User: The target is an archaeal PadR N-terminal domain-containing transcription regulator from Candidatus Bathyarchaeota: MPRKQGSIGKTKLMMLAIIYYLEKRRGEKPYGYAIWQILKKVFKSYLKPMDVRNIYRHLRDLTNMEYIKKVEVETVKGAPDRQLYALTDKGKKFTEDECKNHLELLEKSGNS

The starting nanobody is: EVQLVESGGGLVQAGGSLRLSCVASGIDISKYMMAWYRQPPGNERDWVATIFGDDTDYADSVKGRFTVSRDNAKNTLYLQMNSLEPEDTATYYCWDGDHDIWGQGTLVTVSS

Backbone model:
Amino acid sequence: MPRKQGSIGKTKLMMLAIIYYLEKRRGEKPYGYAIWQILKKVFKSYLKPMDVRNIYRHLRDLTNMEYIKKVEVETVKGAPDRQLYALTDKGKKFTEDECKNHLELLEKSGNS
Amino acid sequence: EVQLVESGGGLVQAGGSLRLSCVASGIDISKYMMAWYRQPPGNERDWVATIFGDDTDYADSVKGRFTVSRDNAKNTLYLQMNSLEPEDTATYYCWDGDHDIWGQGTLVTVSS
């Protein structure tokens, strides 16, 4: 049963914004490591020491909250499997409403 | 059963070097996000380095001094630690992000 709370932690908001940005700007469904790289690049000053474990816990929580969903797993020979994620309609609306500042930072980082 | 076993810790003088090993069984570590964490005495576990395929990344405090690598034939993750400082004193753990499994840790003590 997903647990709804009145507050979403800062890292989860950043992660939703990243997933939204990648879908909208690059047509990509990101995987955990890709999200982590952008967290480090764009949001470094807002995070405590980076914790890869926390990223996968957050992905699990966001999935249980129904803001994101697991989609296909990409298998590439000689490389790690990539569990891809996508925003749900609920997640898209929430991100548009709550992550404006985060999205602005991602747009100004320019590119990717 | 998945197991991670760290080794290579010990006492070293400041400025010295150590190479830590993490031998995995029950999984193929080349397929997953792997990381090193450390827990200084009396403190929380902190992220040190991550490896995913050919990509590596490091905490700012160790960048340029530590190198993460793997030997796929031996199913072993390595952490080469150079220019060690007393602040690097900690128990070092390897971690498999996809299965959320930790080793038992190996203690590194850096004396001034």

How does it sit?

Reply: Binder M33, W47, T50, F52 and D55 cover a largely aromatic patch formed by target Y31, Y33, W36, Y56 and P80. Binder W95, W102 and D100 surround target R53, while binder D57 forms a salt bridge with target K40. Numbering is sequential along each chain, without an antibody scheme. All structures and binding effects here are computed predictions, not laboratory measurements.

User: Does the binder replacement G53M help or harm binding?

Reply: It is predicted to harm it. This CDR2 glycine grazes target P80, and with methionine the binder has no reliable placement. The loop may need glycine's small size or flexibility.

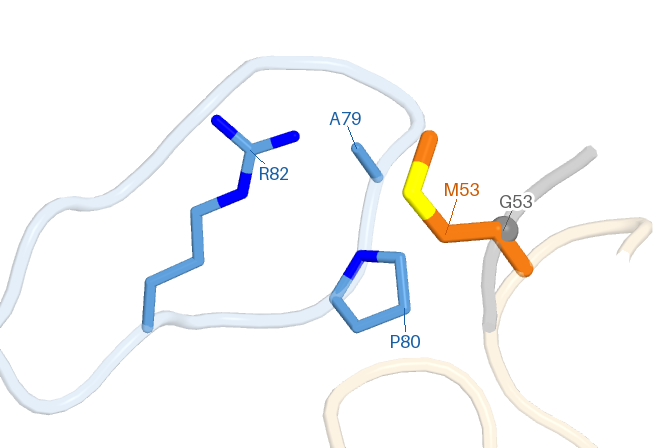
G53M near target A79, P80 and R82, with the old side chain gray, the new one orange and target residues blue. In every panel, a dashed line is a polar contact in that particular model; the text goes by what most predictions agree on, which may be fewer bonds.

User: Does Y32I enhance binding?

Reply: No, it reduces predicted binding. The CDR1 tyrosine only brushes target P80, yet isoleucine leaves the docking uncertain. That light contact does not explain the loss.

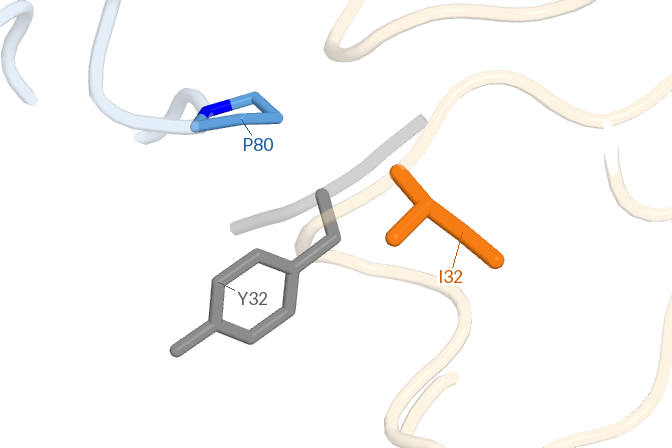
Y32I beside target P80.

User: Do D55L and W95M hold the target more firmly?

Reply: No, less firmly in the prediction, with no dependable pose. Binder D55 originally rests against target Y33, and binder W95 against target R53. Losing an aromatic face beside arginine may hurt, but neither replacement is isolated.

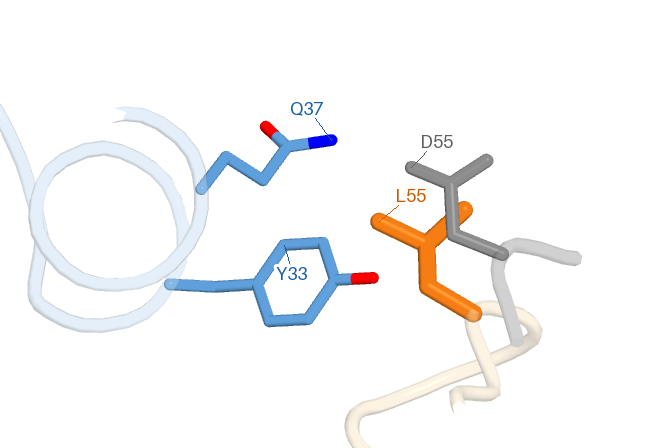
D55L near target Y33 and Q37.

User: How does S30R with D100E rank against the baseline?

Reply: Below it in predicted binding, so the start remains the baseline. Serine skims target A79 and P80, and aspartate pairs with target R53. The variant cannot be placed reliably, perhaps because of arginine's bulk or glutamate's extra length.

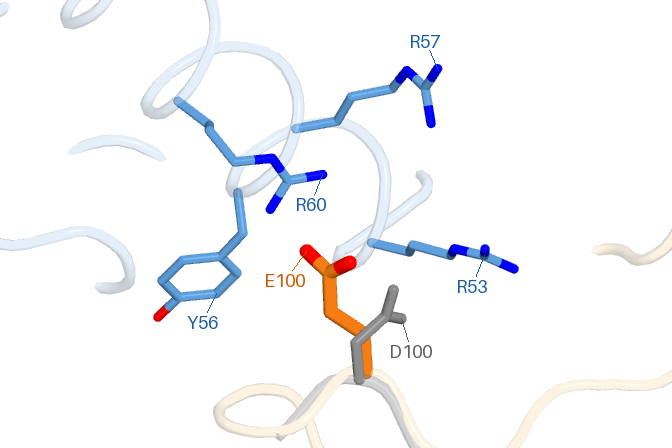
D100E laid onto the earlier pose, near target R53, Y56, R57 and R60.

User: Do I29L, K31R and G97A together help or harm?

Reply: They help predicted binding and become the baseline. Where lysine grazes target P80, R31 lies against target D81, adding a salt bridge and a backbone hydrogen bond. Binder A97 presses on target Y56, which glycine hardly reaches, while position 29 still makes no steady contact.

Elsewhere, binder D57 gains a hydrogen bond to target Y33 and binder D100 a salt bridge to target R60, although binder R45 approaches the like-charged target R53. No single replacement can take the credit.

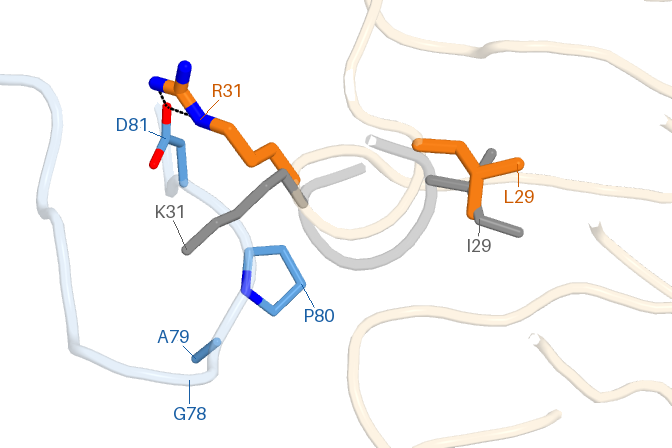
K31R and I29L with target G78, A79, P80 and D81.

User: Does R31E enhance binding?

Reply: No, it sharply reduces predicted binding, and no clear pose emerges. Glutamate puts a negative charge where arginine pairs with target D81, probably turning attraction into repulsion.

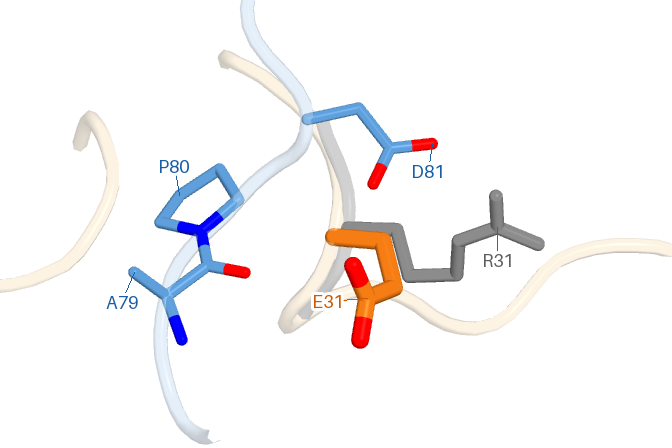
R31E laid onto the earlier pose, near target A79, P80 and D81.

User: Do F52V and G53V give a firmer hold?

Reply: No, a far weaker one is predicted, with uncertain docking. Binder F52 nestles against target Y31, Y33 and P80, and binder G53 skims that proline. Two valines plausibly remove ring contacts and stiffen the loop.

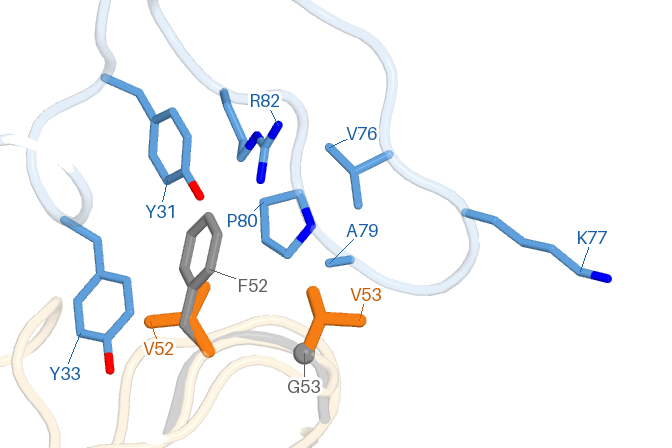
F52V and G53V near target Y31, Y33 and P80.

User: Where does the step combining F52L, A97M and D98E rank?

Reply: Far below the baseline in predicted binding, without a settled pose. Leucine lacks the ring that meets target Y31, Y33 and P80, and methionine may crowd target Y56, which binder A97 contacts and D98 only grazes. Their effects cannot be separated.

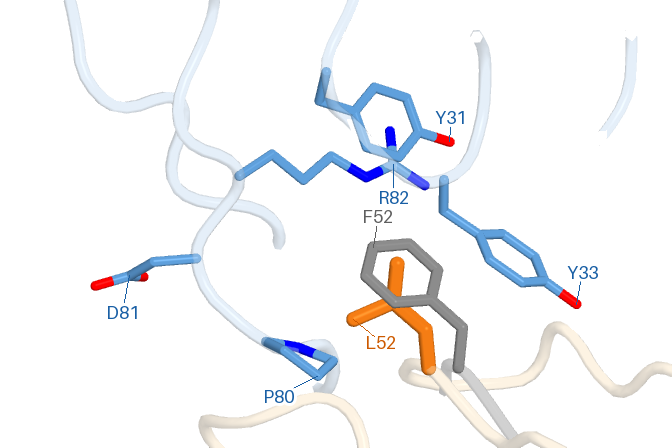
F52L near target Y31, Y33 and P80.

User: Tell me plainly whether F52Y with D55F helps or harms.

Reply: It greatly harms predicted binding, leaving the placement unresolved. Both original residues touch target Y33, so enlarging both may overcrowd it.

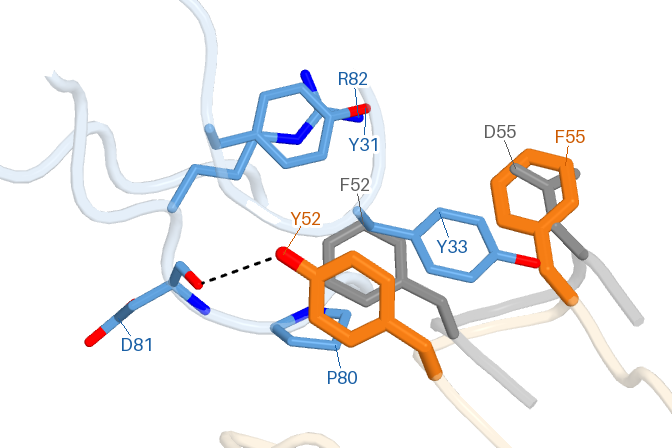
F52Y and D55F near target Y31, Y33 and P80.

User: Does F52Y with A97G enhance binding?

Reply: No, it reduces predicted binding. Tyrosine keeps phenylalanine's contacts and hydrogen-bonds to the backbone of target D81, but binder R31 loses its own backbone bond there, and glycine largely lets go of target Y56. Binder Y37 also trades a hydrogen bond with target D51 for contact with target M50. The gains apparently fail to cover the losses.

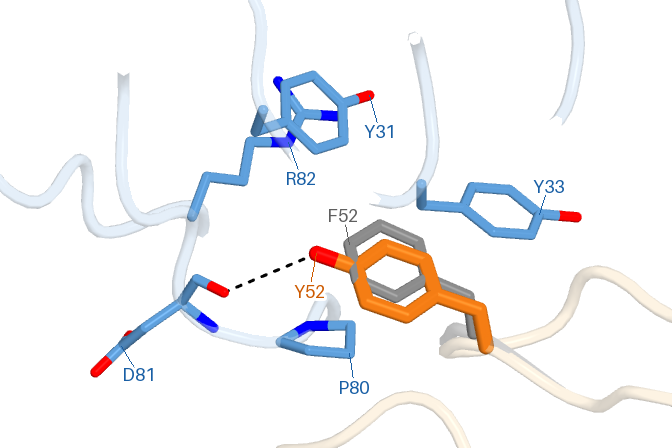
F52Y with target Y31, Y33, P80 and D81.

User: Is the target held more firmly with T50W and D55A?

Reply: No, much less firmly by prediction, and the docking is unclear. Threonine lightly touches target Y33 and V52, where tryptophan may be too large. Alanine may also give up aspartate's contact with target Y33.

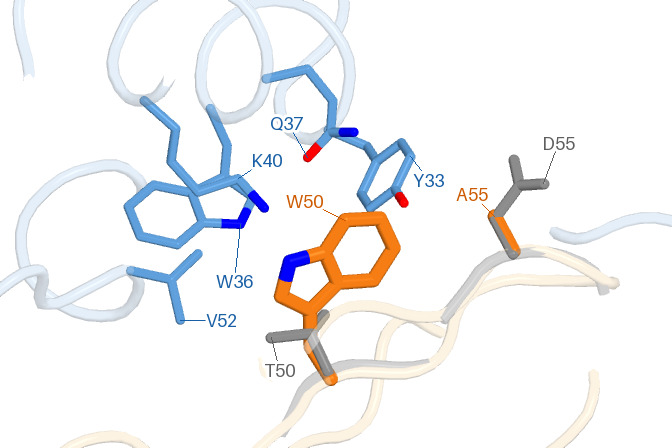
T50W and D55A laid onto the earlier pose, near target Y33, W36 and V52.

User: How should Y32H with M34I rank?

Reply: Above the baseline in predicted binding, so both carry forward. Histidine brushes target P80 as tyrosine does, and position 34 has no steady target contact before or after. Binder R45 no longer sits close to target R53, which may ease repulsion, but the replaced residues' own contacts do not explain the gain.

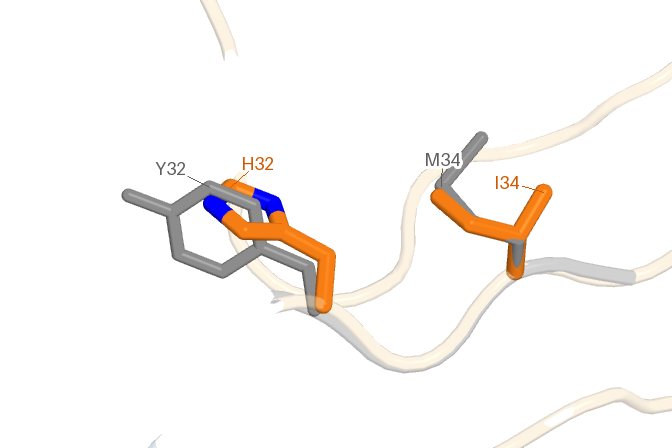
Y32H and M34I, with no target residue close enough to draw.

User: Do D55K and D57A help or harm?

Reply: They severely harm predicted binding, with no trustworthy pose. Alanine cannot make binder D57's hydrogen bonds to target Y33, W36 and Q37 or its salt bridge to target K40. Lysine also reverses the charge beside target Y33. Either could be responsible.

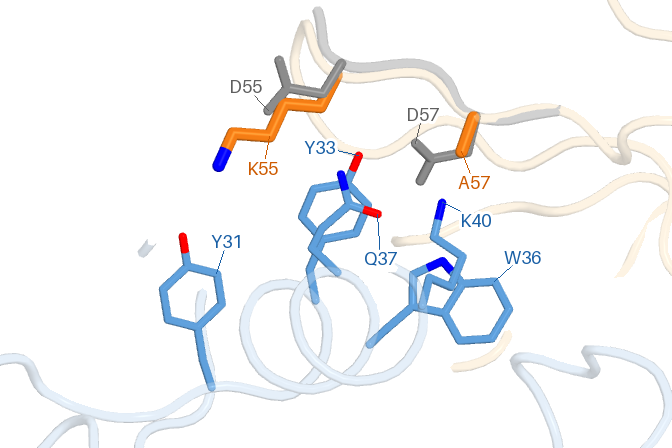
D57A and D55K laid onto the earlier pose, near target Y33, W36, Q37 and K40.

User: Does M33L enhance binding?

Reply: Yes, it enhances predicted binding and joins the baseline. Leucine keeps methionine's contacts with target Y33 and Y56, though not with target V52 at this step. A less flexible hydrophobic side chain may settle more easily against those rings.

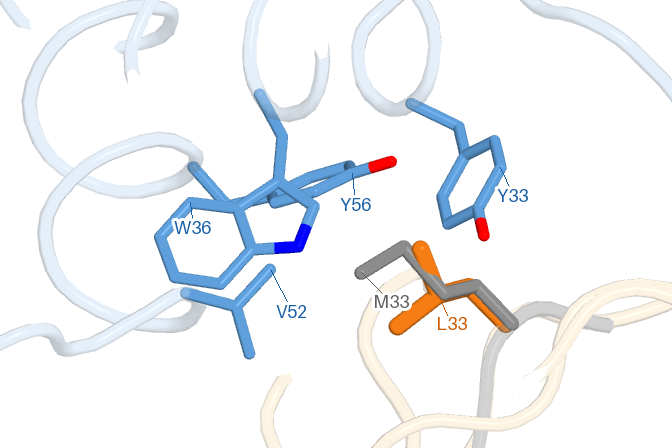
M33L among target Y33, W36, V52 and Y56.

User: Do S30R and L33I tighten the hold?

Reply: No, the predicted hold is far weaker and the placement doubtful. Isoleucine branches nearer the backbone and may fit target Y33 and Y56 less well than leucine. However, S30R, which replaces a serine grazing target P80, also appears in an earlier losing step.

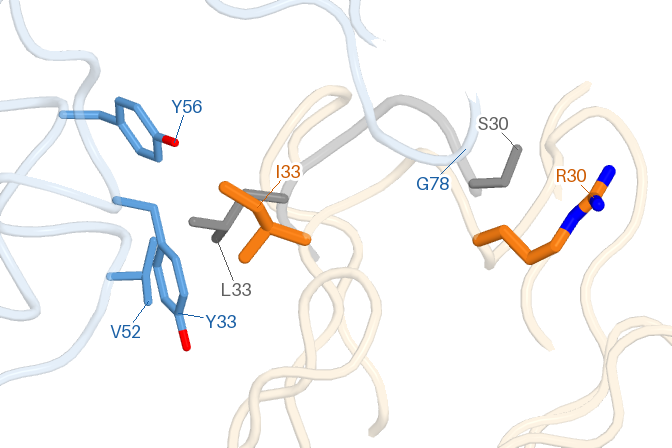
L33I and S30R with target Y33, V52, Y56 and G78.

User: Where does R31I with L33M rank?

Reply: Far below the baseline in predicted binding, with no convincing pose. Isoleucine cannot form arginine's salt bridge to target D81, and methionine undoes the favorable replacement beside target Y33 and Y56. Both probably contribute.

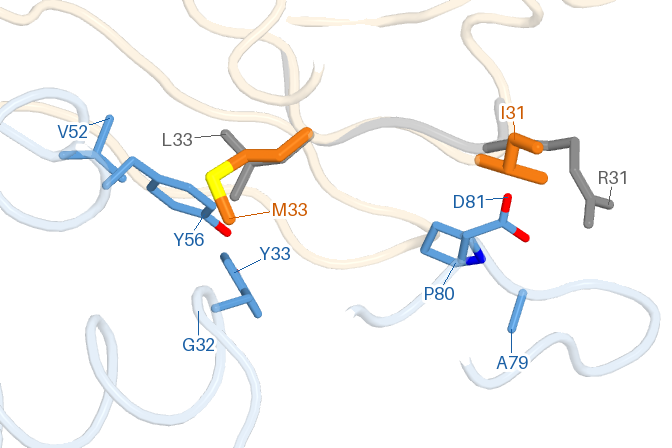
L33M and R31I laid onto the earlier pose, near target Y33, Y56 and D81.

User: Do T50L and D98A help or harm?

Reply: They help predicted binding, and both are kept. Leucine sits snugly against target Y33, W36 and V52, a hydrophobic patch that threonine only skims. Position 98 has no steady contact either way, so better filling is a plausible explanation, though T50L is not tested alone.

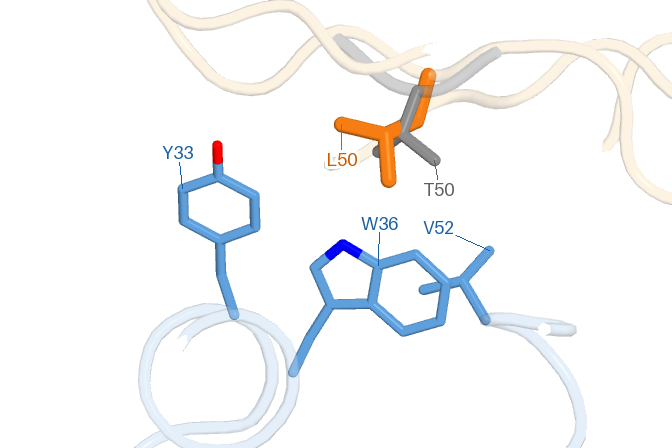
T50L beside target Y33, W36 and V52.

User: Does R31F enhance binding?

Reply: No, it reduces predicted binding. Phenylalanine keeps the backbone hydrogen bond to target D81 but loses the packing and salt bridge, suggesting that arginine's side chain itself matters.

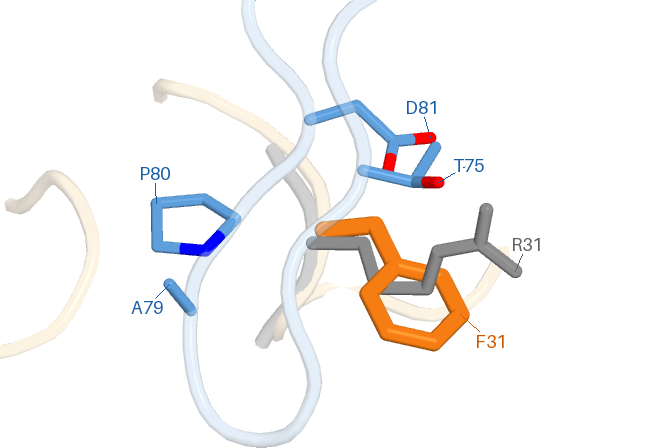
R31F near target T75, A79, P80 and D81.

User: Which design is best overall?

Reply: The one carrying I29L, K31R, Y32H, M33L, M34I, T50L, G97A and D98A. It has a confidently modelled interface and is predicted to bind far better than the start.

Its sequence is: EVQLVESGGGLVQAGGSLRLSCVASGIDLSRHLIAWYRQPPGNERDWVALIFGDDTDYADSVKGRFTVSRDNAKNTLYLQMNSLEPEDTATYYCWDAAHDIWGQGTLVTVSS

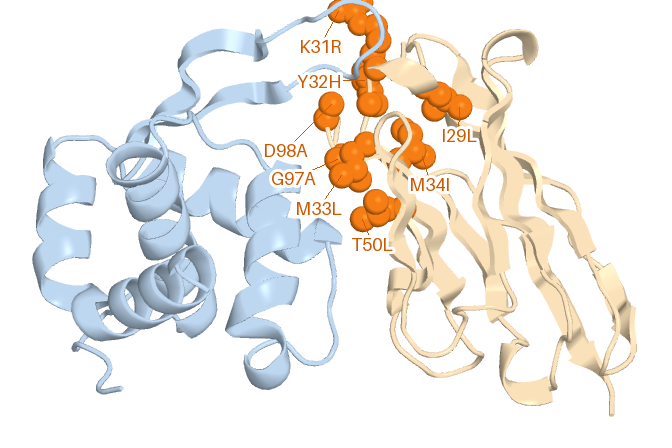
The final complex, with the target pale blue, the binder pale orange and side chains that differ from the start as orange spheres.

User: What does this target want from a binder?

Reply: The predictions favor a closely fitted hydrophobic center, with binder L33, L50, F52 and A97 against target Y31, Y33, W36, V52, Y56 and P80. Binder W47 extends that patch, binder Y37 hydrogen-bonds to target D51, and binder W95 and W102 offer aromatic faces to target R53.

Around this center, they favor complementary charges: binder R31 with target D81, binder D57 and D60 with target K40 and K44 respectively, and binder D100 with target R53 and R60.

They disfavor acidic or hydrophobic residues at binder position 31, isoleucine at 32 and bulk at 53. Replacing binder F52, D55 or D57, or introducing R30, I33 or W50, also looks risky, though that evidence comes only from combined replacements.